Researcher: The target is an HMA domain-containing protein from Campylobacterales: MIEAHDLERLSRYFTPIHHVPGRIRLRVDPAIQKESTETSLLDVESFIDKIPGIKSLKINKLVASLTIEYDKAIFPFSLWEDLLGRKNLEEVAARIDTLTKEIRARG

The starting nanobody is: EVQLQASGGGLVQAGGSLRLSCAASRSLFSFKTAGWYRQAPGKQRELVASITVLGLTKYPDSVKGRFAISRDNAENTVYLQMNSLKPEDTAVYYCNTIDFGNRDFWGQGTQVTVSS

Folding the sequences together gives this model.
Amino acid sequence: MIEAHDLERLSRYFTPIHHVPGRIRLRVDPAIQKESTETSLLDVESFIDKIPGIKSLKINKLVASLTIEYDKAIFPFSLWEDLLGRKNLEEVAARIDTLTKEIRARG
Amino acid sequence: EVQLQASGGGLVQAGGSLRLSCAASRSLFSFKTAGWYRQAPGKQRELVASITVLGLTKYPDSVKGRFAISRDNAENTVYLQMNSLKPEDTAVYYCNTIDFGNRDFWGQGTQVTVSS
């Protein structure tokens, strides 16, 4: 189970730079860039692990960015927009739980 | 389809070093974790090093300080540098990746033999 307050806390590490369906680029909190705290990297990985449909993740430490490619049929563009805008996070959390269960049931 | 090609094993005297390579047929950015495991005769396979897509590494105490995992994203290759080798490090070494859908992929093993 994921909860809305976990999504709110974890999403604070990121600011959207550019988003098209299937690909999103995020600015990452500078504290993560310094790699001075293992906890911050674990939090970022925990956030990524909660999102169904991710296909790849590329970090560019020089510009503090992450590029994520995702399956828009699994985790739609609008759900990413709500998540990163911290809108309707209880609904986003419920939707993530539903999608995760549906993917596991198919598999 | 993911193919992993492990290489770099061989015979080495105790105290020596070896570098293992694992070339992936896909971008390493498509895997959340890559790692090396080993299996000695009569023993269960055990983790010896892992590295995440963000660069976090993990080692068991038996190799900590002696082994170092790294990744080359441009060459899609994961490395294991093994220093201060001991006879008890003798095993077949396997590389592994895990994608974001939690599927495991395994390479064929490479034999490492450490003589006293």
């Amino acid at each position: 189970m994921i909860e809305a307050h976990d999504l709110e806390r974890l999403s604070r590490y990121f600011t959207p730079i550019h988003h098209v369906p299937g690909r999103i680029r995020l600015r990452v909190d500078p504290a993560i860039q310094k790699e001075s705290t293992e906890t911050s990297l674990l939090d970022v990985e925990s956030f990524i692990d909660k999102i169904p449909g991710i296909k790849s993740l590329k970090i560019n430490k020089l510009v503090a960015s992450l590029t994520i490619e995702y399956d828009k049929a699994i985790f739609p563009f609008s759900l990413w927009e709500d998540l990163l805008g911290r809108k309707n996070l209880e609904e986003v959390a419920a939707r993530i739980d539903t999608l995760t269960k549906e993917i596991r049931a198919r598999g | 389809e993911v193919q992993l090609q492990a290489s770099g094993g061989g015979l080495v005297q105790a105290g020596g070093s070896l570098r293992l390579s694992c070339a992936a047929s896909r971008s390493l950015f498509s895997f959340k974790t890559a790692g090396w495991y080993r299996q000695a005769p009569g023993k269960q396979r055990e983790l010896v090093a892992s590295i995440t897509v963000l660069g976090l590494t993990k080692y068991p105490d038996s190799v900590k300080g002696r082994f170092a995992i790294s990744r080359d994203n441009a060459e899609n290759t994961v490395y294991l540098q093994m220093n201060s080798l001991k006879p008890e490090d003798t095993a077949v070494y396997y590389c592994n990746t895990i994608d974001f859908g939690n599927r495991d992929f395994w390479g064929q093993g490479t034999q490492v033999t450490v003589s006293s």

How does it sit, numbering each chain sequentially?

Modeller: The structures and binding changes are all computed, with none confirmed by measurement. In the binder's CDR1 loop, Phe29 lies against target strand residues Leu57 and Lys58, with a backbone-to-backbone hydrogen bond to the former. Binder Lys32 forms a salt bridge with Asp49 on a target helix.

In CDR2, Thr52 hydrogen-bonds to target Glu45, and Val53 touches target Leu57. Binder Leu54 nestles among target Leu41, Val44, Glu45 and Ile59, while binder Leu56 meets target Leu41, Leu42 and Glu45. CDR3's Phe100 rests on target Ile48, Ile54, Lys55 and Ser56. This is the first parent, the best design so far, against which binder replacements are judged.

Researcher: What does Ser30Phe + Lys32Tyr + Phe100Trp do?

Modeller: It ranks far worse, with no reliable placement on the target. Tyrosine cannot keep the salt bridge to target Asp49, and the added bulk may crowd the interface, but these effects cannot be separated.

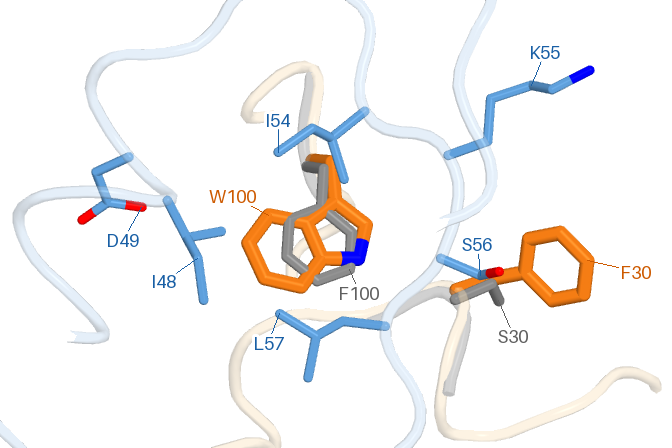
Phe100Trp and Ser30Phe are overlaid on the parent's pose near target Ile48 and Lys55, with old side chains gray, new ones orange and target residues blue. Each close-up shows one of several predicted models, with close polar atoms joined by dashes; only those that persist from model to model count as bonds in the text.

Researcher: And Phe100Leu?

Modeller: It is predicted to bind far worse, and its pose becomes uncertain. Leucine is still hydrophobic, so the patch around target Ile54, Lys55 and Ser56 probably suits phenylalanine's broad, flat ring specifically.

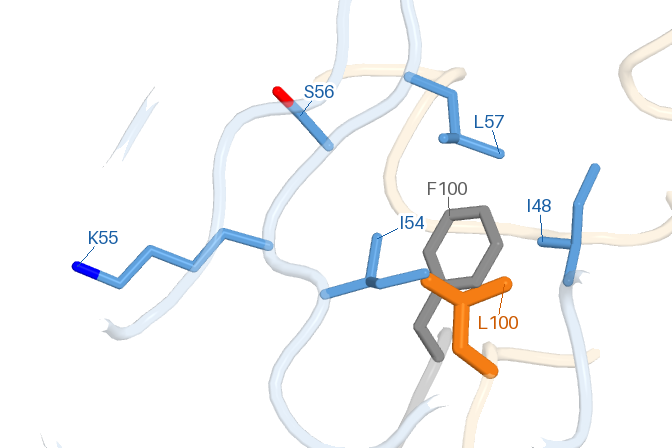
Phe100Leu is shown beside target Ile48, Ile54, Lys55 and Ser56.

Researcher: How about Thr52His + Leu54Phe + Phe100Tyr?

Modeller: That scores far below the parent. No dependable pose emerges. All three side chains grow, which could disturb both the hydrogen bond to target Glu45 and the hydrophobic packing.

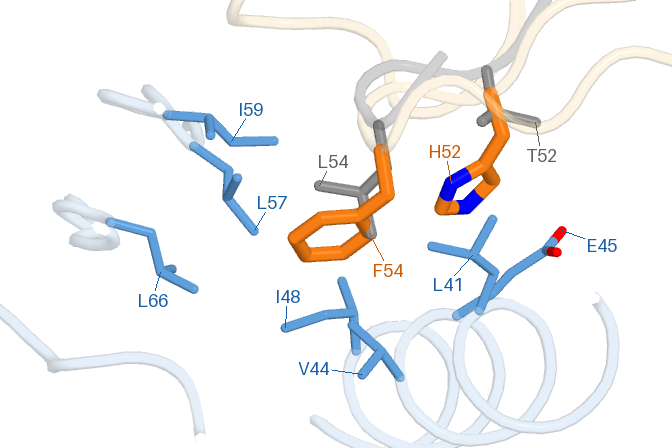
Leu54Phe and Thr52His appear with target Val44, Glu45 and Ile59.

Researcher: Phe29Leu + Ser30Pro + Leu54Gly?

Modeller: The modelled interaction gets far weaker, leaving the placement unresolved. Glycine removes the side chain that meets target Val44 and Ile59, while proline may distort CDR1 beside its backbone hydrogen bond.

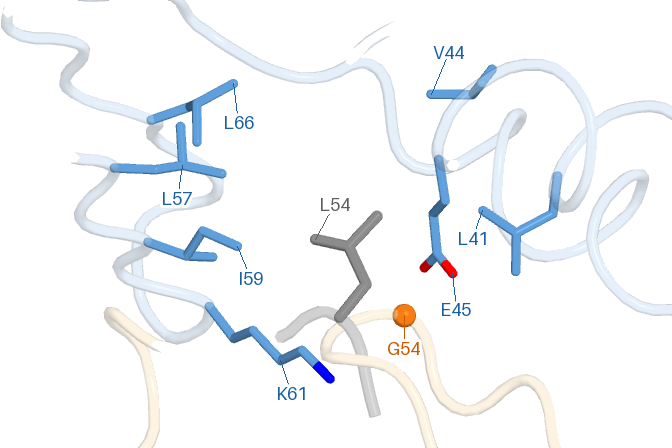
Leu54Gly is shown near target Leu41, Val44 and Ile59.

Researcher: What happens with Ser30Arg + Lys32Arg + Leu54Trp?

Modeller: It ranks worse. Binder Arg30 only grazes the target, as serine did, and Arg32 touches target Asp49 without the salt bridge. Binder Trp54 leaves target Leu41 and reaches target Ile48 and Leu57, while binder Phe100 loses its contact with that isoleucine. The bulky tryptophan may shift the fit.

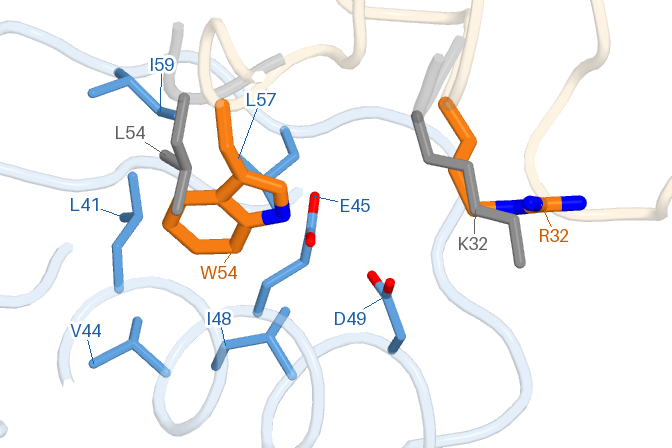
Leu54Trp and Lys32Arg appear with target Val44, Ile48 and Asp49.

Researcher: And Phe29Asn?

Modeller: It is predicted to bind better and becomes the parent. Asparagine keeps the backbone hydrogen bond to target Leu57 and still lies against that residue and Lys58. A backbone bond needs no aromatic ring, though these unchanged contacts do not explain the gain.

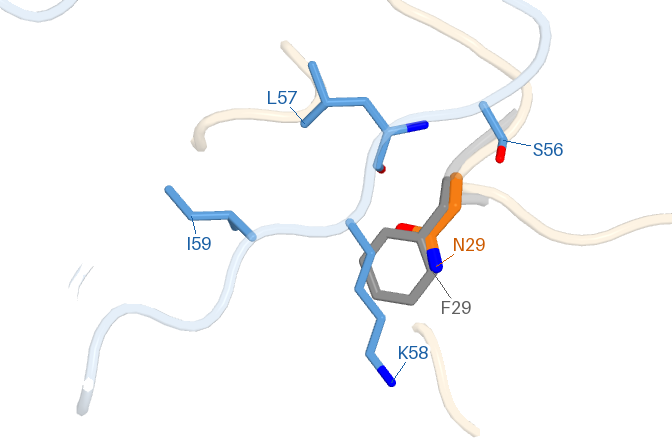
Phe29Asn is shown beside target Leu57 and Lys58.

Researcher: Ser30Val + Leu56Val + Phe100Leu?

Modeller: This design scores far below the new parent and cannot be placed reliably. It removes the ring now lying along target Ile54 through Leu57, repeating a replacement that was damaging alone. The binder's shorter Val56 may also reach the target helix less well.

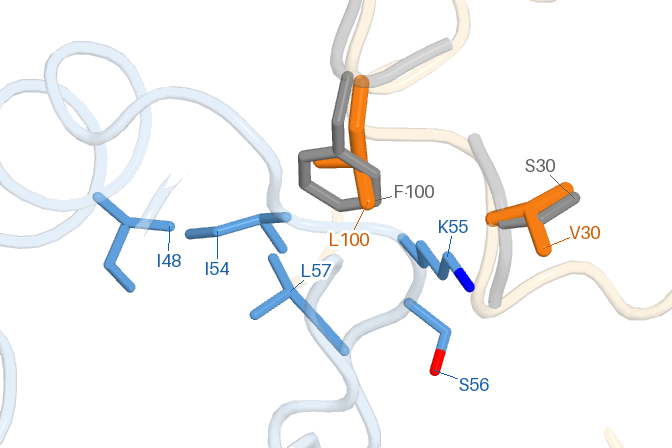
Phe100Leu and Ser30Val appear near target Ile54, Lys55 and Ser56.

Researcher: What about Leu54Lys?

Modeller: It ranks far worse, with no trustworthy pose. Leucine touches target Val44, Glu45 and Ile59. Despite the nearby glutamate, burying a charge between those hydrophobic side chains is probably costly.

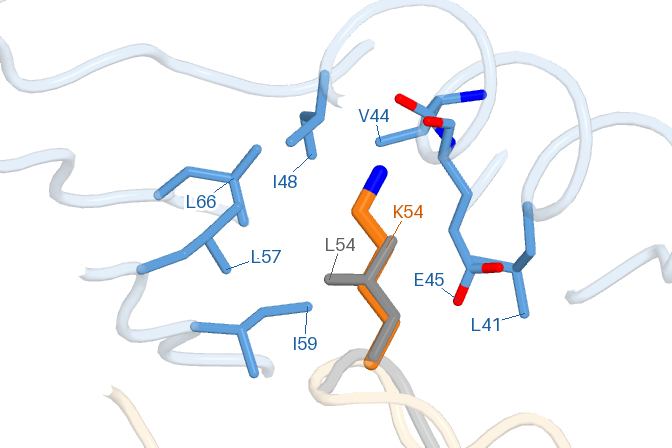
Leu54Lys is overlaid on the parent's pose near target Val44, Glu45 and Ile59.

Researcher: Thr52His + Leu54Asn + Leu56Ile?

Modeller: The modelled interaction gets far weaker, and the arrangement is uncertain. All three original CDR2 residues touch target Glu45, so changing their shape and polarity together may undo the fit against the helix.

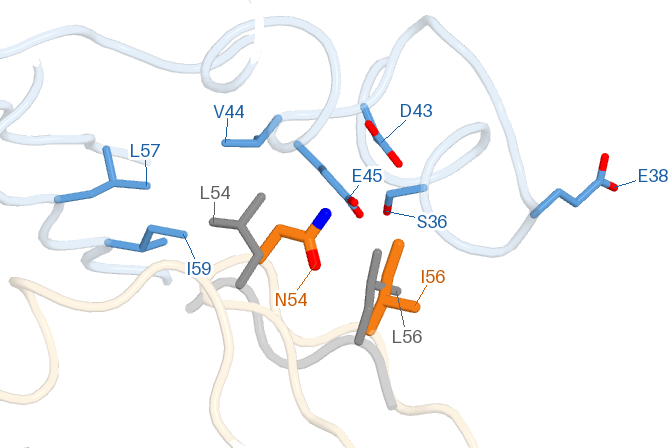
Leu54Asn and Leu56Ile appear with target Val44, Glu45 and Ile59.

Researcher: How does Val53Asn + Leu56Asn + Phe100Ile fare?

Modeller: It is predicted to bind far worse, without a settled pose. Polar amides replace hydrophobic groups against target Leu57, Leu41 and Leu42, and CDR3 loses its contacting ring. Any of these could contribute.

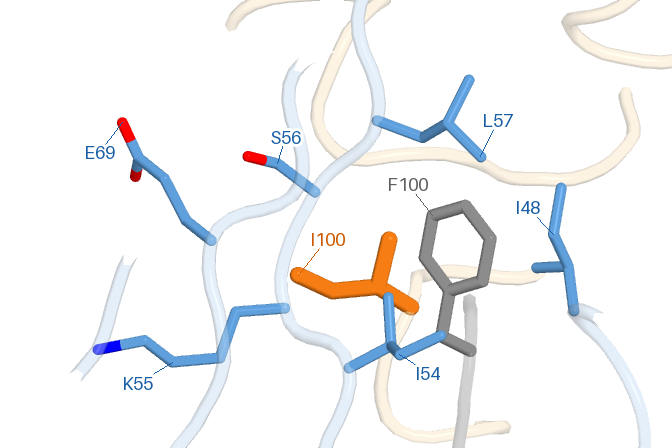
Phe100Ile is overlaid on the parent's pose near target Ile54, Lys55 and Ser56.

Researcher: Asn29Gln + Leu54Ile + Phe100Ser?

Modeller: That scores far below the parent, and its contacts cannot be trusted. Serine is probably too small to cover the phenylalanine's patch, and isoleucine's branching may fit poorly against target Val44 and Ile59.

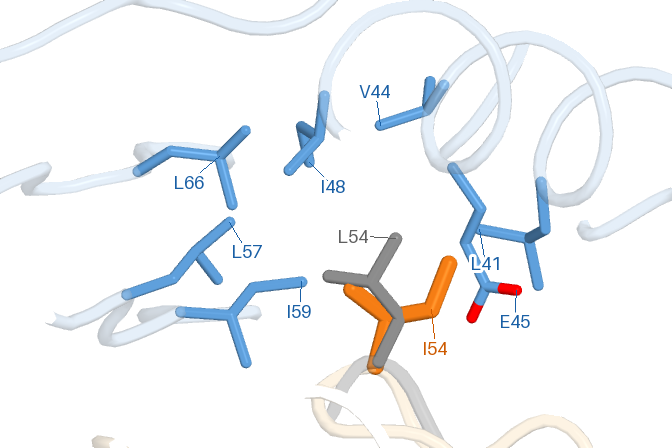
Leu54Ile is overlaid on the parent's pose beside target Val44 and Ile59.

Researcher: And Ser30Arg + Leu54Asn + Leu56Asn?

Modeller: It ranks far worse. The placement is unreliable even with binder Phe100 retained, which suggests that the CDR2 leucines supply hydrophobic packing that similarly sized amides cannot.

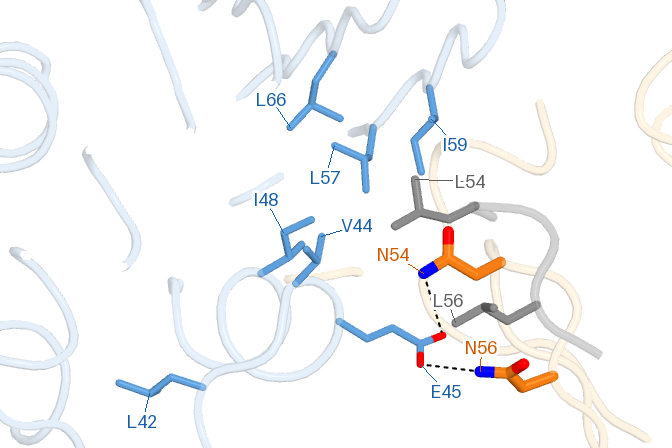
Leu54Asn and Leu56Asn appear near target Leu42, Val44 and Ile59.

Researcher: What does Gly55Asp do?

Modeller: It ranks about level, so the parent stays. Glycine has no steady target contact, whereas aspartate forms a salt bridge from CDR2 to Lys61 in a target loop. The cost of pulling water off those charges may offset their attraction.

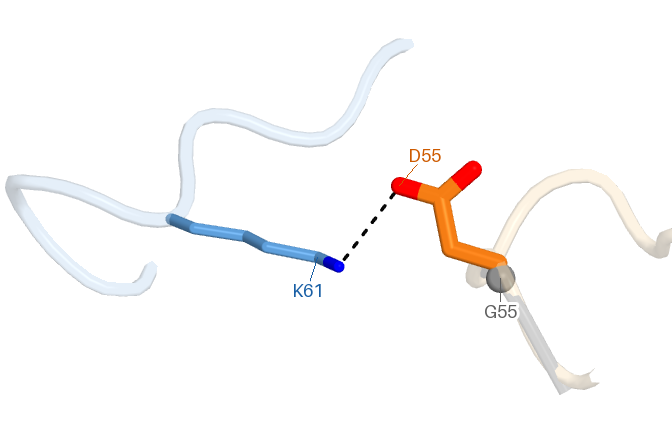
Gly55Asp is shown with target Lys61.

Researcher: Val53Phe + Leu54Asn + Phe100Leu?

Modeller: The modelled interaction gets far weaker, with no clear pose. Losing the CDR3 ring could be enough, though a new ring beside target Leu57 and an amide beside target Ile59 may also fit badly.

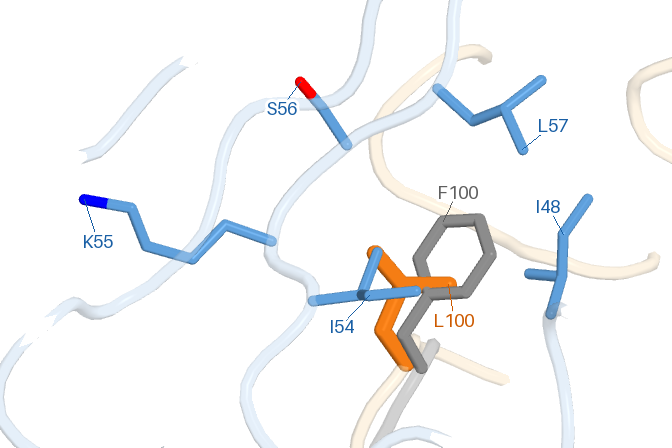
Phe100Leu is overlaid on the parent's pose near target Ile54 and Leu57.

Researcher: How about Ala34Met?

Modeller: It scores about the same as the parent and is not kept. Neither side chain at this CDR1 position steadily touches the target, which probably explains why.

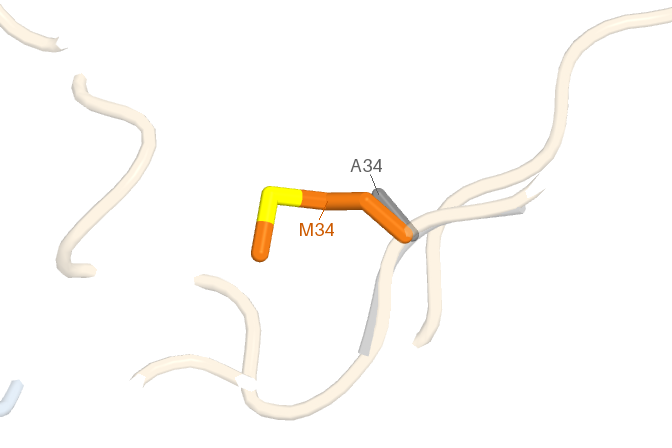
Ala34Met is shown with no target residue close enough to draw.

Researcher: And Asn29Gly + Leu56Ile + Phe100Asp?

Modeller: It ranks far worse, and no convincing placement is found. A short, charged aspartate probably cannot stand in for the ring against target Ile54 and Leu57, even with target Lys55 nearby. Glycine may also loosen CDR1, and isoleucine may sit differently against the target helix.

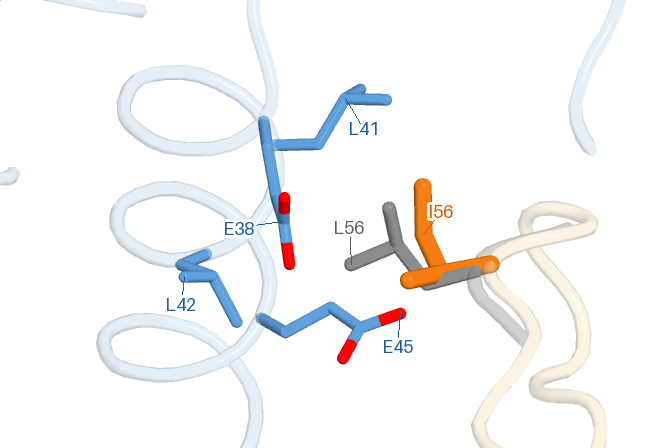
Leu56Ile is overlaid on the parent's pose near target Leu41, Leu42 and Glu45.

Researcher: Lys32Arg + Gly55Asp + Asn102Gly?

Modeller: This is predicted to bind better and becomes the parent. Lysine pairs only with target Asp49, but arginine's broad charged group bridges to target Glu45 too. Binder Asp55 pairs with target Lys61, while CDR3 position 102 has no steady contact before or after. Arginine is a plausible contributor, since Gly55Asp alone changes little, but this design does not isolate it.

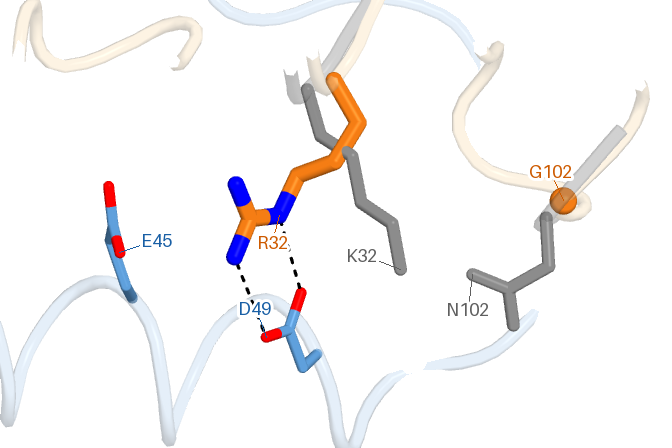
Lys32Arg and Asn102Gly appear with target Glu45 and Asp49.

Researcher: What about Ser30Glu + Ile98Arg + Arg103Lys?

Modeller: It scores above the parent and takes its place. Glutamate, like serine, only brushes target Lys55 and Ser56, and neither CDR3 position holds a target contact before or after. Elsewhere, binder Arg32 gains a hydrogen bond to the backbone of target Glu45 and rests against target Ile48, while binder Leu56 leaves target Leu41. The benefit may be indirect, and no single replacement can be credited.

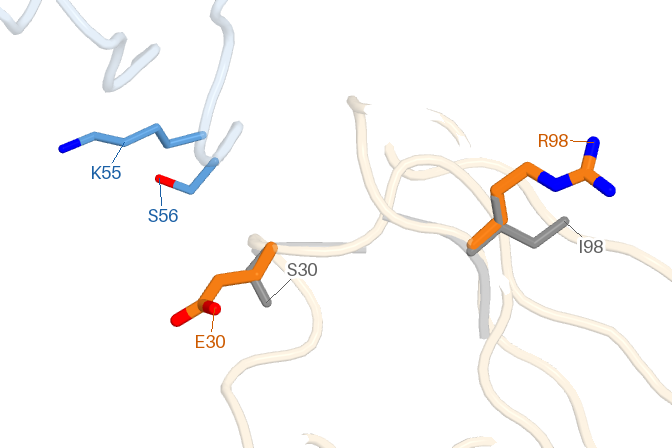
Ser30Glu and Ile98Arg are shown with target Lys55 and Ser56.

Researcher: And Arg32Lys?

Modeller: The modelled interaction gets weaker, so arginine stays. Lysine keeps the salt bridge to target Asp49 but loses both bonds to target Glu45 and the contact with target Ile48, although binder Leu56 regains target Leu41. This lone replacement suggests that arginine helps by spanning both acidic residues, a helical turn apart.

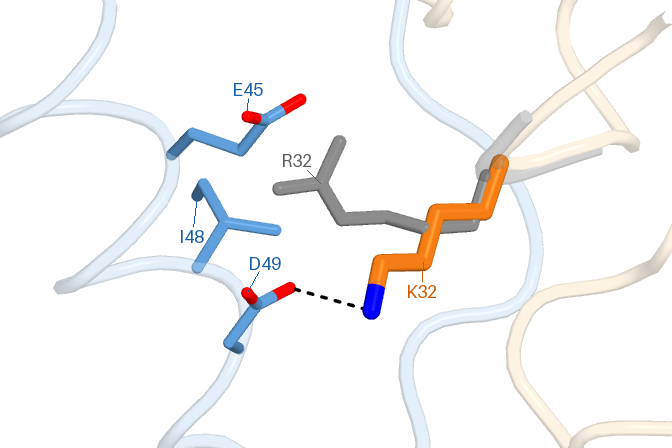
Arg32Lys is shown beside target Glu45, Ile48 and Asp49.

Researcher: Which design is best overall?

Modeller: The one carrying Phe29Asn + Ser30Glu + Lys32Arg + Gly55Asp + Ile98Arg + Asn102Gly + Arg103Lys. It ranks far better than the start, with a confidently predicted interface. Its sequence is: EVQLQASGGGLVQAGGSLRLSCAASRSLNEFRTAGWYRQAPGKQRELVASITVLDLTKYPDSVKGRFAISRDNAENTVYLQMNSLKPEDTAVYYCNTRDFGGKDFWGQGTQVTVSS

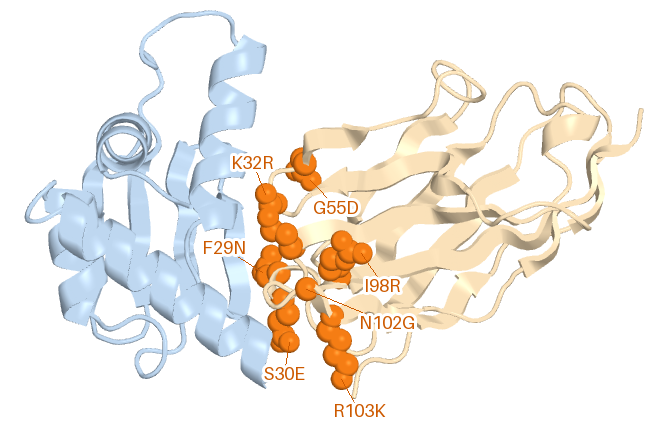
The whole final complex shows the target in pale blue and the binder in pale orange, with side chains that differ from the start as orange spheres.

Researcher: So what does this target want from a binder?

Modeller: The predictions favor phenylalanine at binder position 100, along target Ile54 through Leu57, and leucine at binder position 54, against target Val44 and Ile59. Every design changing either ranks worse, though mostly with other replacements present. In particular, avoid losing that ring or putting a charge in the leucine's place.

They also favor arginine at binder position 32, facing target Glu45 and Asp49, and asparagine over phenylalanine at 29, where the binder's backbone pairs with the target strand. In CDR2, the hydrogen-bonding Thr52 and hydrophobic Val53 and Leu56 look worth keeping, although none is changed alone. Binder Asp55 is tolerated beside target Lys61, but that extra salt bridge by itself brings no clear predicted gain.